# Point mutations in a minibinder against a Fic/DOC family N-terminal domain

The starting design was a 63-residue minibinder that laid two helices against its target, a Fic/DOC family N-terminal domain from Bacteroidales. All structures and outcomes here were computed, and none came from a binding experiment.

Target sequence: MSPLKEINAIFVKSNKLINFLYSSMYTPPFTISSRAIHLIADISALVERYAIRMEQEDALLLRKINRIKTIQGSLAIEGNTLSESQITDILDGKHIVAPIREIQEVRNAIKTYNSYHTA

Starting design: SNIDFLKEVLSKLEDPRDAVKKVLKETKFSSKEIKNIFIEMREKYDMAIEEVTEQLEYEIKNQ

Structure prediction before any mutation:
Amino acid sequence: MSPLKEINAIFVKSNKLINFLYSSMYTPPFTISSRAIHLIADISALVERYAIRMEQEDALLLRKINRIKTIQGSLAIEGNTLSESQITDILDGKHIVAPIREIQEVRNAIKTYNSYHTA
Amino acid sequence: SNIDFLKEVLSKLEDPRDAVKKVLKETKFSSKEIKNIFIEMREKYDMAIEEVTEQLEYEIKNQ
Repeated sequence: MSPLKEINAIFVKSNKLINFLYSSMYTPPFTISSRAIHLIADISALVERYAIRMEQEDALLLRKINRIKTIQGSLAIEGNTLSESQITDILDGKHIVAPIREIQEVRNAIKTYNSYHTA
Repeated sequence: SNIDFLKEVLSKLEDPRDAVKKVLKETKFSSKEIKNIFIEMREKYDMAIEEVTEQLEYEIKNQ
């Protein structure tokens, strides 16, 4: 089960509370303690901080996938036979069994790509 | 009534708190930072539930 599904449920439930408070806190008759309001605001900030972190992780994953596709495509034109999966393993520091020349070509391409595209 | 309002707030706090507790119980976190965010969420929900519960009990007693 993806943690994204469970996090989505938490966001929906947290939003239900915020929306209920917003719609209900017109005068009169509804009151709630100031401390409860501050705690709920703290929760909203935590939910938002997690949402931002997950968006950053998704963006980083997409950039990694695109980098691997670019490297594989460029090296395939020059006769390198390594798959996207093998290139991913090299990038992640995993050992693969492949011709040493092709592994080194991938490492060089990764180094070159990083020098041009580092934010 | 404010009692009905506070009961609804309490329910809307308990529901996500229970979801966070389930995530903490059932998820194998790869990131300590992410796990700590969920721990802090659960703690804040528990504190808010306690605060609203105390207000609700006071208002029931004084209706």

The binder's first helix ran along target Ile10, Lys13, Leu17 and Phe20, with its N-terminal end beside the target loop bearing Phe30, Thr31 and Ile32. The second helix covered target Leu39, Ile43, Leu46, Val47 and Tyr50, and formed salt bridges with target Arg35, Asp42 and Arg53. Each variant carried one binder mutation and was compared with the working design, the best found up to that point.

## 1. Val9Leu

Val9, in the first helix, rested against target Phe20 and Ile32. Leucine left the modelled interaction essentially unchanged and was not kept. It touched the same residues. Binder Leu13 gained target Ile40, but binder Asn2 lost its hydrogen bonds to target Thr31, so gains and losses may have cancelled.

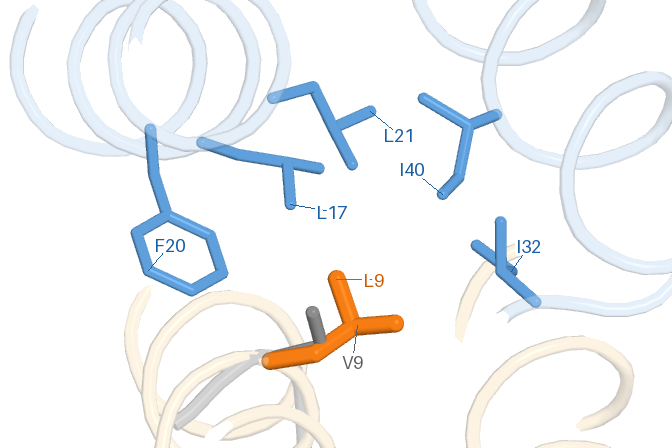
Val9Leu beside target Phe20 and Ile32, with the old side chain gray, the new one orange and target residues blue. Throughout, dashed lines are the polar contacts of just the one model drawn; the text goes by what most predictions agree on, which may be fewer bonds.

## 2. Pro16Leu

Pro16, in the first helix, contacted target Lys13. Its replacement by leucine was predicted to diminish binding. The variant could not be placed reliably on the target, leaving its contacts unknown. Proline's rigid ring may have helped set the local backbone shape.

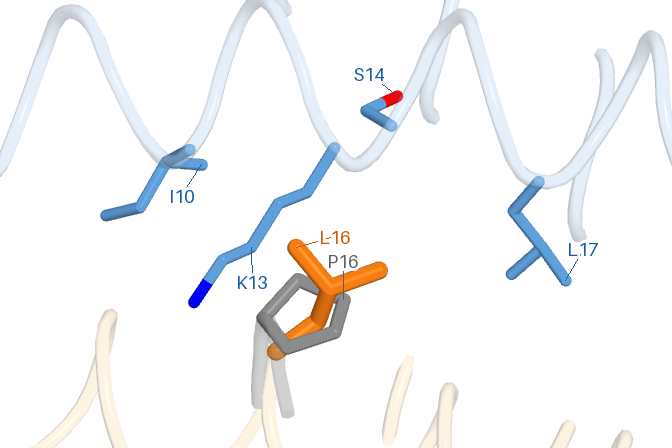
Pro16Leu with target Ile10, Lys13, Ser14 and Leu17.

## 3. Met47Glu

Met47 lay against target Leu39 from the second helix. The glutamate variant performed about as well in silico, and methionine stayed. Glu47 preserved that contact and added a salt bridge to target Arg35, whose benefit was perhaps offset by the cost of stripping water from the charges.

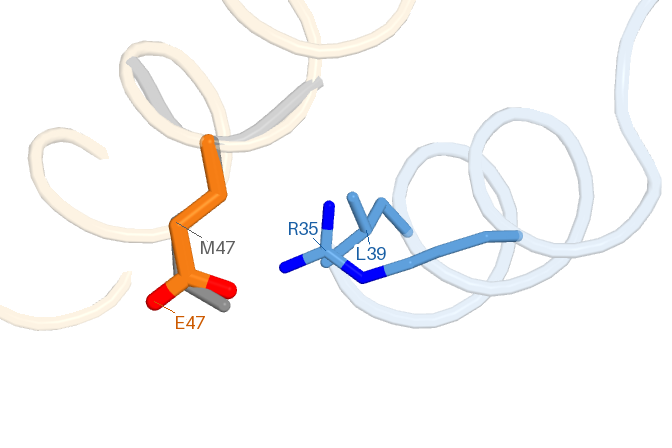
Met47Glu with target Arg35 and Leu39.

## 4. Val52Ala

Val52, in the second helix, only grazed target Ile32 and Ala36. With alanine there, the modelled interaction got much weaker. No dependable binding arrangement emerged. Since its target contacts were so light, valine may have mattered mainly for the binder's own packing.

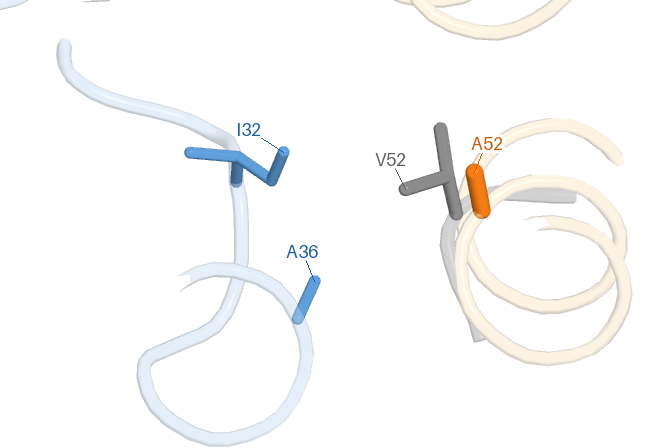
Val52Ala with target Ile32 and Ala36.

## 5. Val20Tyr

Val20 met target Ile10 from the first helix. The tyrosine variant underperformed by a wide margin in silico. Its position on the target was uncertain, but a large aromatic ring plausibly overfilled a space suited to valine.

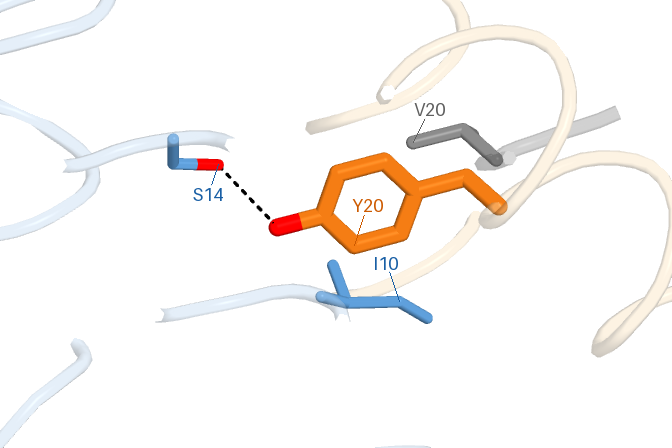
Val20Tyr with target Ile10 and Ser14.

## 6. Asn2Glu

Near the binder's N-terminus, Asn2 hydrogen-bonded to target Thr31, including its backbone. Glutamate made no appreciable difference to predicted binding and was not adopted. It retained those bonds and nestled against the threonine, while binder Gln55 lost target Ile32. Either polar side chain appeared adequate.

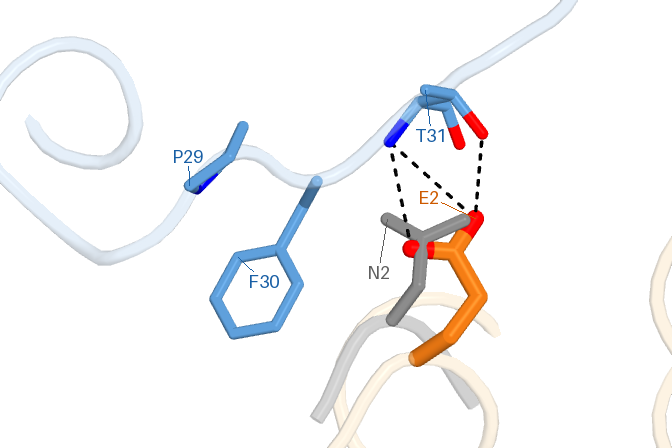
Asn2Glu with target Pro29, Phe30 and Thr31.

## 7. Phe5Lys

Phe5, early in the first helix, contacted target Phe20, Leu21, Ser24 and Phe30. Lysine was predicted to boost binding greatly, and this variant became the working design.

Lys5 still lay against both target phenylalanines and also hydrogen-bonded to the backbone of target Thr27 and Pro29. Binder Leu6 gained target Ile32. The likely advantage was that lysine's hydrocarbon stem kept some nonpolar contact while its amino group reached loop carbonyls, to which phenylalanine could donate no hydrogen bond.

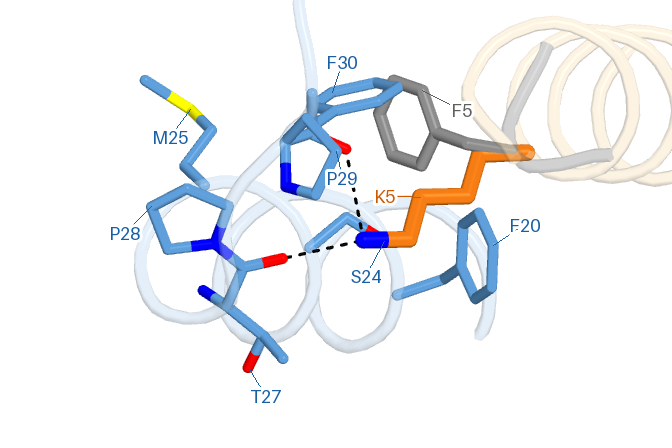
Phe5Lys with target Phe20, Thr27, Pro29 and Phe30.

## 8. Met41Tyr

Met41, in the second helix, sat against target Leu46 and Val47. Tyrosine made the modelled interaction far weaker. Although it touched the same residues, other contacts disappeared, including binder Ile37 with target Arg49 and binder Phe38 with target Ile10. The rigid ring probably displaced neighbours that flexible methionine had accommodated.

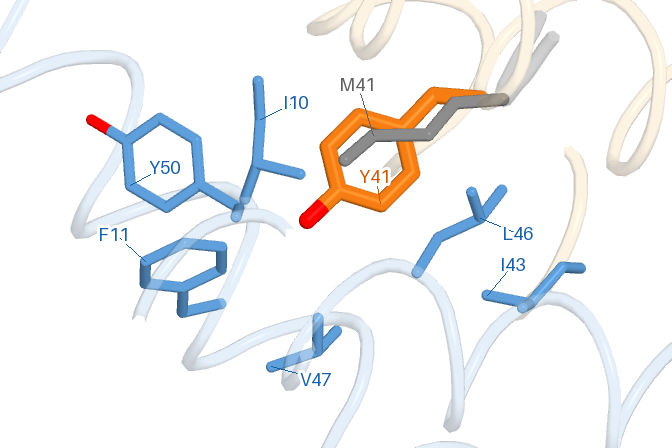
Met41Tyr with target Ile10, Leu46, Val47 and Tyr50.

## 9. Leu13Phe

Leu13 reached from the first helix to target Leu17 and Ile40. Phenylalanine was predicted to diminish binding sharply. It kept both partners, and binder Tyr45 gained a hydrogen bond to target Ser14, but binder Lys5 lost target Phe20 and binder Leu6 lost target Ile32. The ring may have fitted this site poorly and shifted the helix.

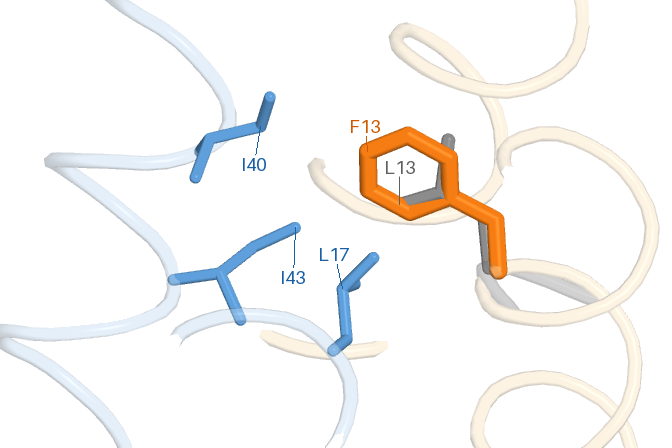
Leu13Phe with target Leu17, Ile40 and Ile43.

## 10. Glu40Leu

In the working design, Glu40 of the second helix touched target Leu46 and formed a salt bridge with target Arg49. The leucine variant was about level in silico and was not carried forward. It kept the Leu46 contact without the bridge, and binder Phe38 lost target Ile10. The charge pair seemed dispensable, or was compensated by leucine's nonpolar surface.

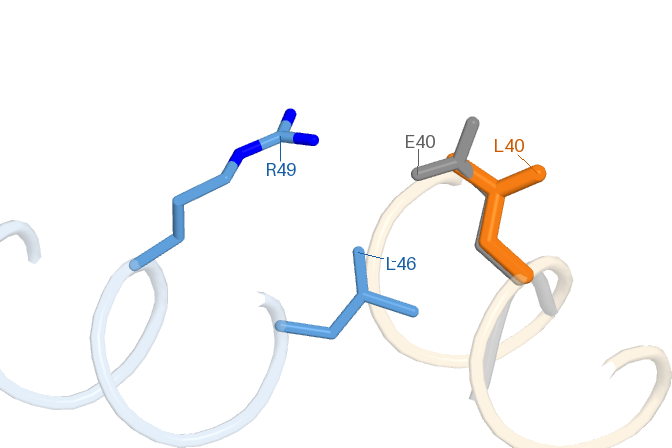
Glu40Leu with target Leu46 and Arg49.

## 11. Val9Leu

This mutation was now made alongside Lys5, in a design where Val9 contacted only target Phe20. The modelled interaction got stronger, and Leu9 joined the working design.

Leucine spanned target Phe20 and Ile32. Binder Val23 gained target Ile10, while binder Tyr45 met target Leu17 and hydrogen-bonded to target Ser14. Losses included binder Lys5 with target Phe20 and binder Leu6 with target Ile32. The extra length probably helped because valine no longer reached Ile32, as it had when the same mutation was neutral.

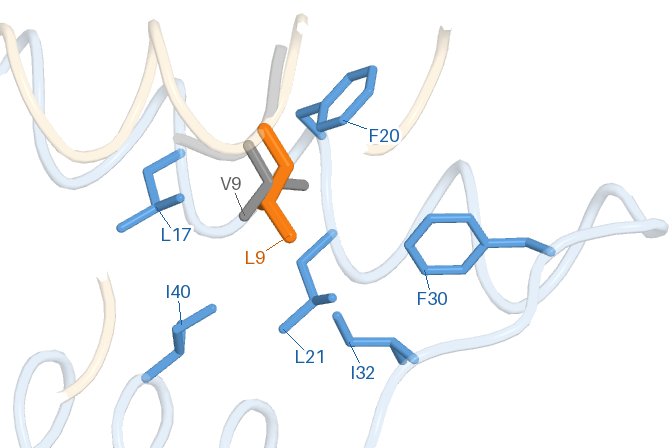
Val9Leu with target Leu17, Phe20, Ile32 and Ile40.

## 12. Val52Ile

Val52 still made only glancing contact with target Ile32 and Ala36. The isoleucine variant heavily underperformed the working design in silico. Ile52 pressed against target Ile32, but binder Leu13 lost target Ile40, and binder Tyr45 lost target Ser14 and Leu17. Together with the alanine result, this suggested a tightly sized position that tolerated neither less nor more bulk.

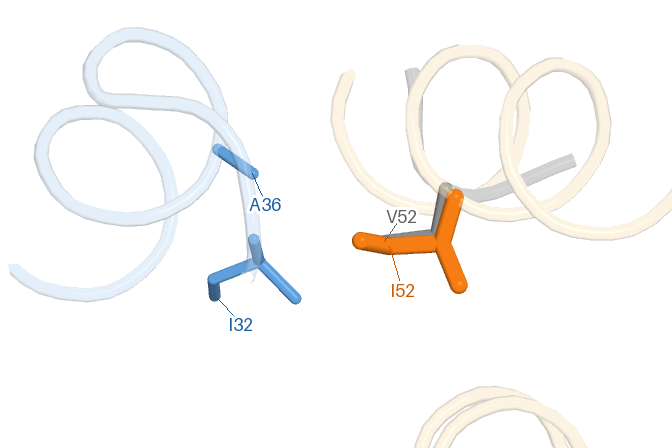
Val52Ile with target Ile32 and Ala36.

## 13. Leu13Lys

Binder Leu13 lay against target Leu17 and Ile40. A large drop in binding was predicted for lysine. The variant had no well-defined placement. Burying a charge in this nonpolar patch was probably costly, and the phenylalanine result implied that shape mattered as well.

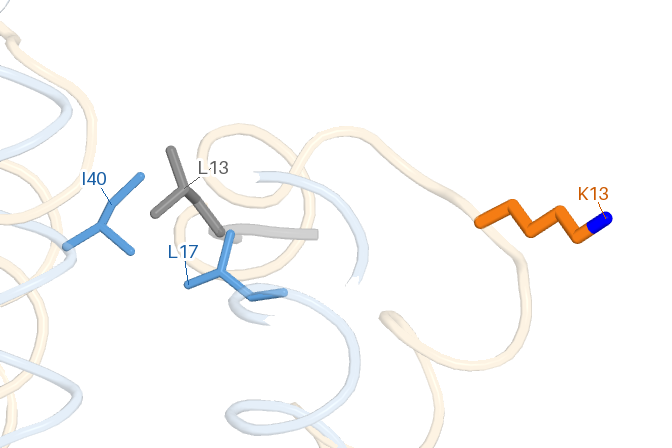
Leu13Lys, laid onto the earlier design's pose, with target Leu17 and Ile40.

## 14. Asp15Gly

Asp15, in the first helix, lay alongside target Lys13 and formed a salt bridge with it. Glycine gave a weaker modelled interaction. It scarcely brushed the lysine; binder Val23 also lost target Ile10, and binder Tyr45 lost target Ser14 and Leu17. The missing charge pair, a looser backbone or both could have been responsible.

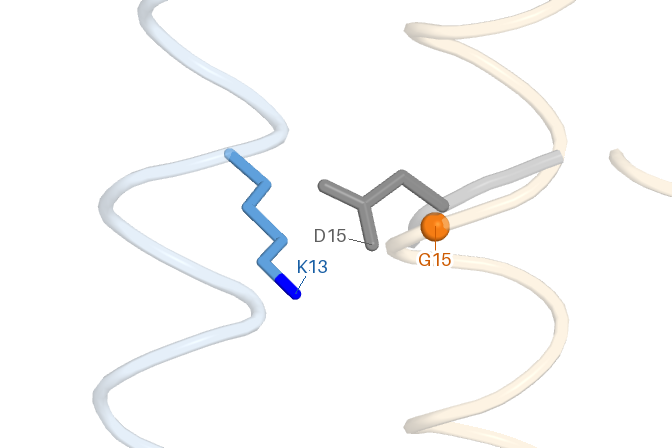
Asp15Gly with target Lys13.

## 15. Lys12Trp

Lys12 stretched from the first helix across target Leu17 and Phe20. In silico, the tryptophan variant underperformed severely. Trp12 kept those partners and added target Lys16, yet binder Leu13 lost target Ile40, and binder Val23 lost target Ile7 and Ile10. The bulky ring may have levered the helix out of position.

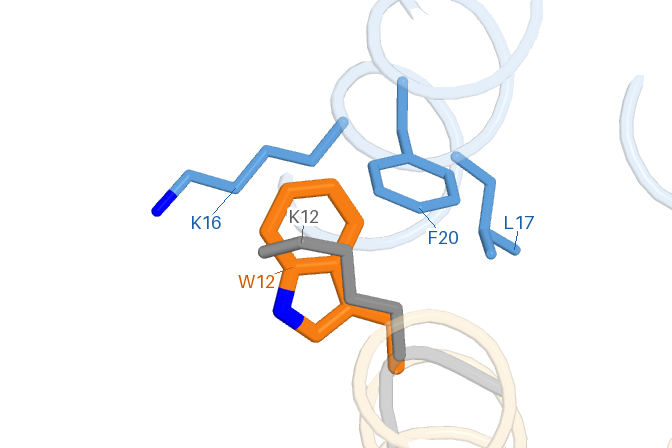
Lys12Trp with target Lys16, Leu17 and Phe20.

## 16. Val23Ile

Val23, late in the first helix, touched target Glu6, Ile7 and Ile10. Isoleucine was predicted to diminish binding. It met the same residues and nothing changed elsewhere, so the contacts did not explain the result.

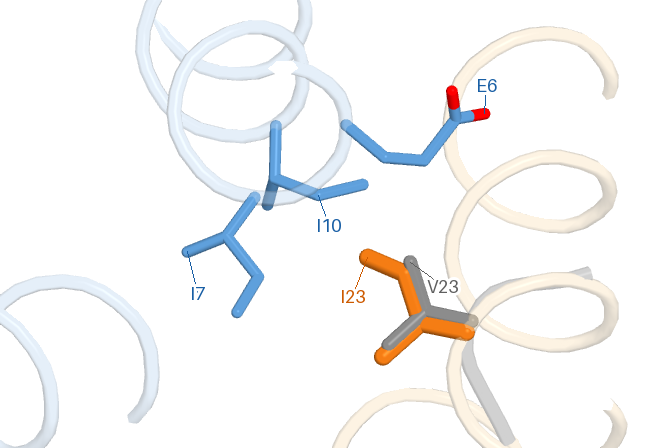
Val23Ile with target Glu6, Ile7 and Ile10.

## The final design and the target's preferences

The best design carried Phe5Lys and Val9Leu. It far outperformed the starting design in silico, and its interface was predicted with confidence.

Final design: SNIDKLKELLSKLEDPRDAVKKVLKETKFSSKEIKNIFIEMREKYDMAIEEVTEQLEYEIKNQ

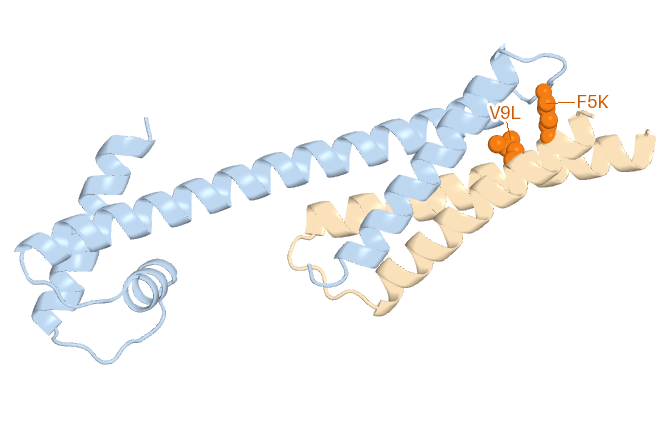
The whole final complex, with the target pale blue, the binder pale orange and side chains that differ from the start as orange spheres.

The predictions favored a closely fitted aliphatic core: binder Leu9 against target Phe20 and Ile32, Leu13 against target Leu17 and Ile40, Val20 and Val23 against target Ile10, and Met41 against target Leu46 and Val47. Valine was also preferred at binder position 52, despite its light contact. Binder Ile34, Ile37, Phe38 and Tyr45 extended the interface but were never varied.

Around that core, the predictions favored lysine at binder position 5, which in the final model touched target Phe30 and hydrogen-bonded to the backbone of target Thr27. They also favored keeping binder Lys12 over target Leu17 and Phe20, and binder Asp15 and Pro16 beside target Lys13. Binder positions 2, 40 and 47 tolerated the substitutions tried, and a salt bridge gained or lost at the latter two made little predicted difference.

The changes to avoid, by these predictions, were aromatic rings at binder positions 12, 13, 20 and 41, a positive charge at 13, glycine at 15, leucine at 16, isoleucine at 23, and either shrinking or enlarging Val52.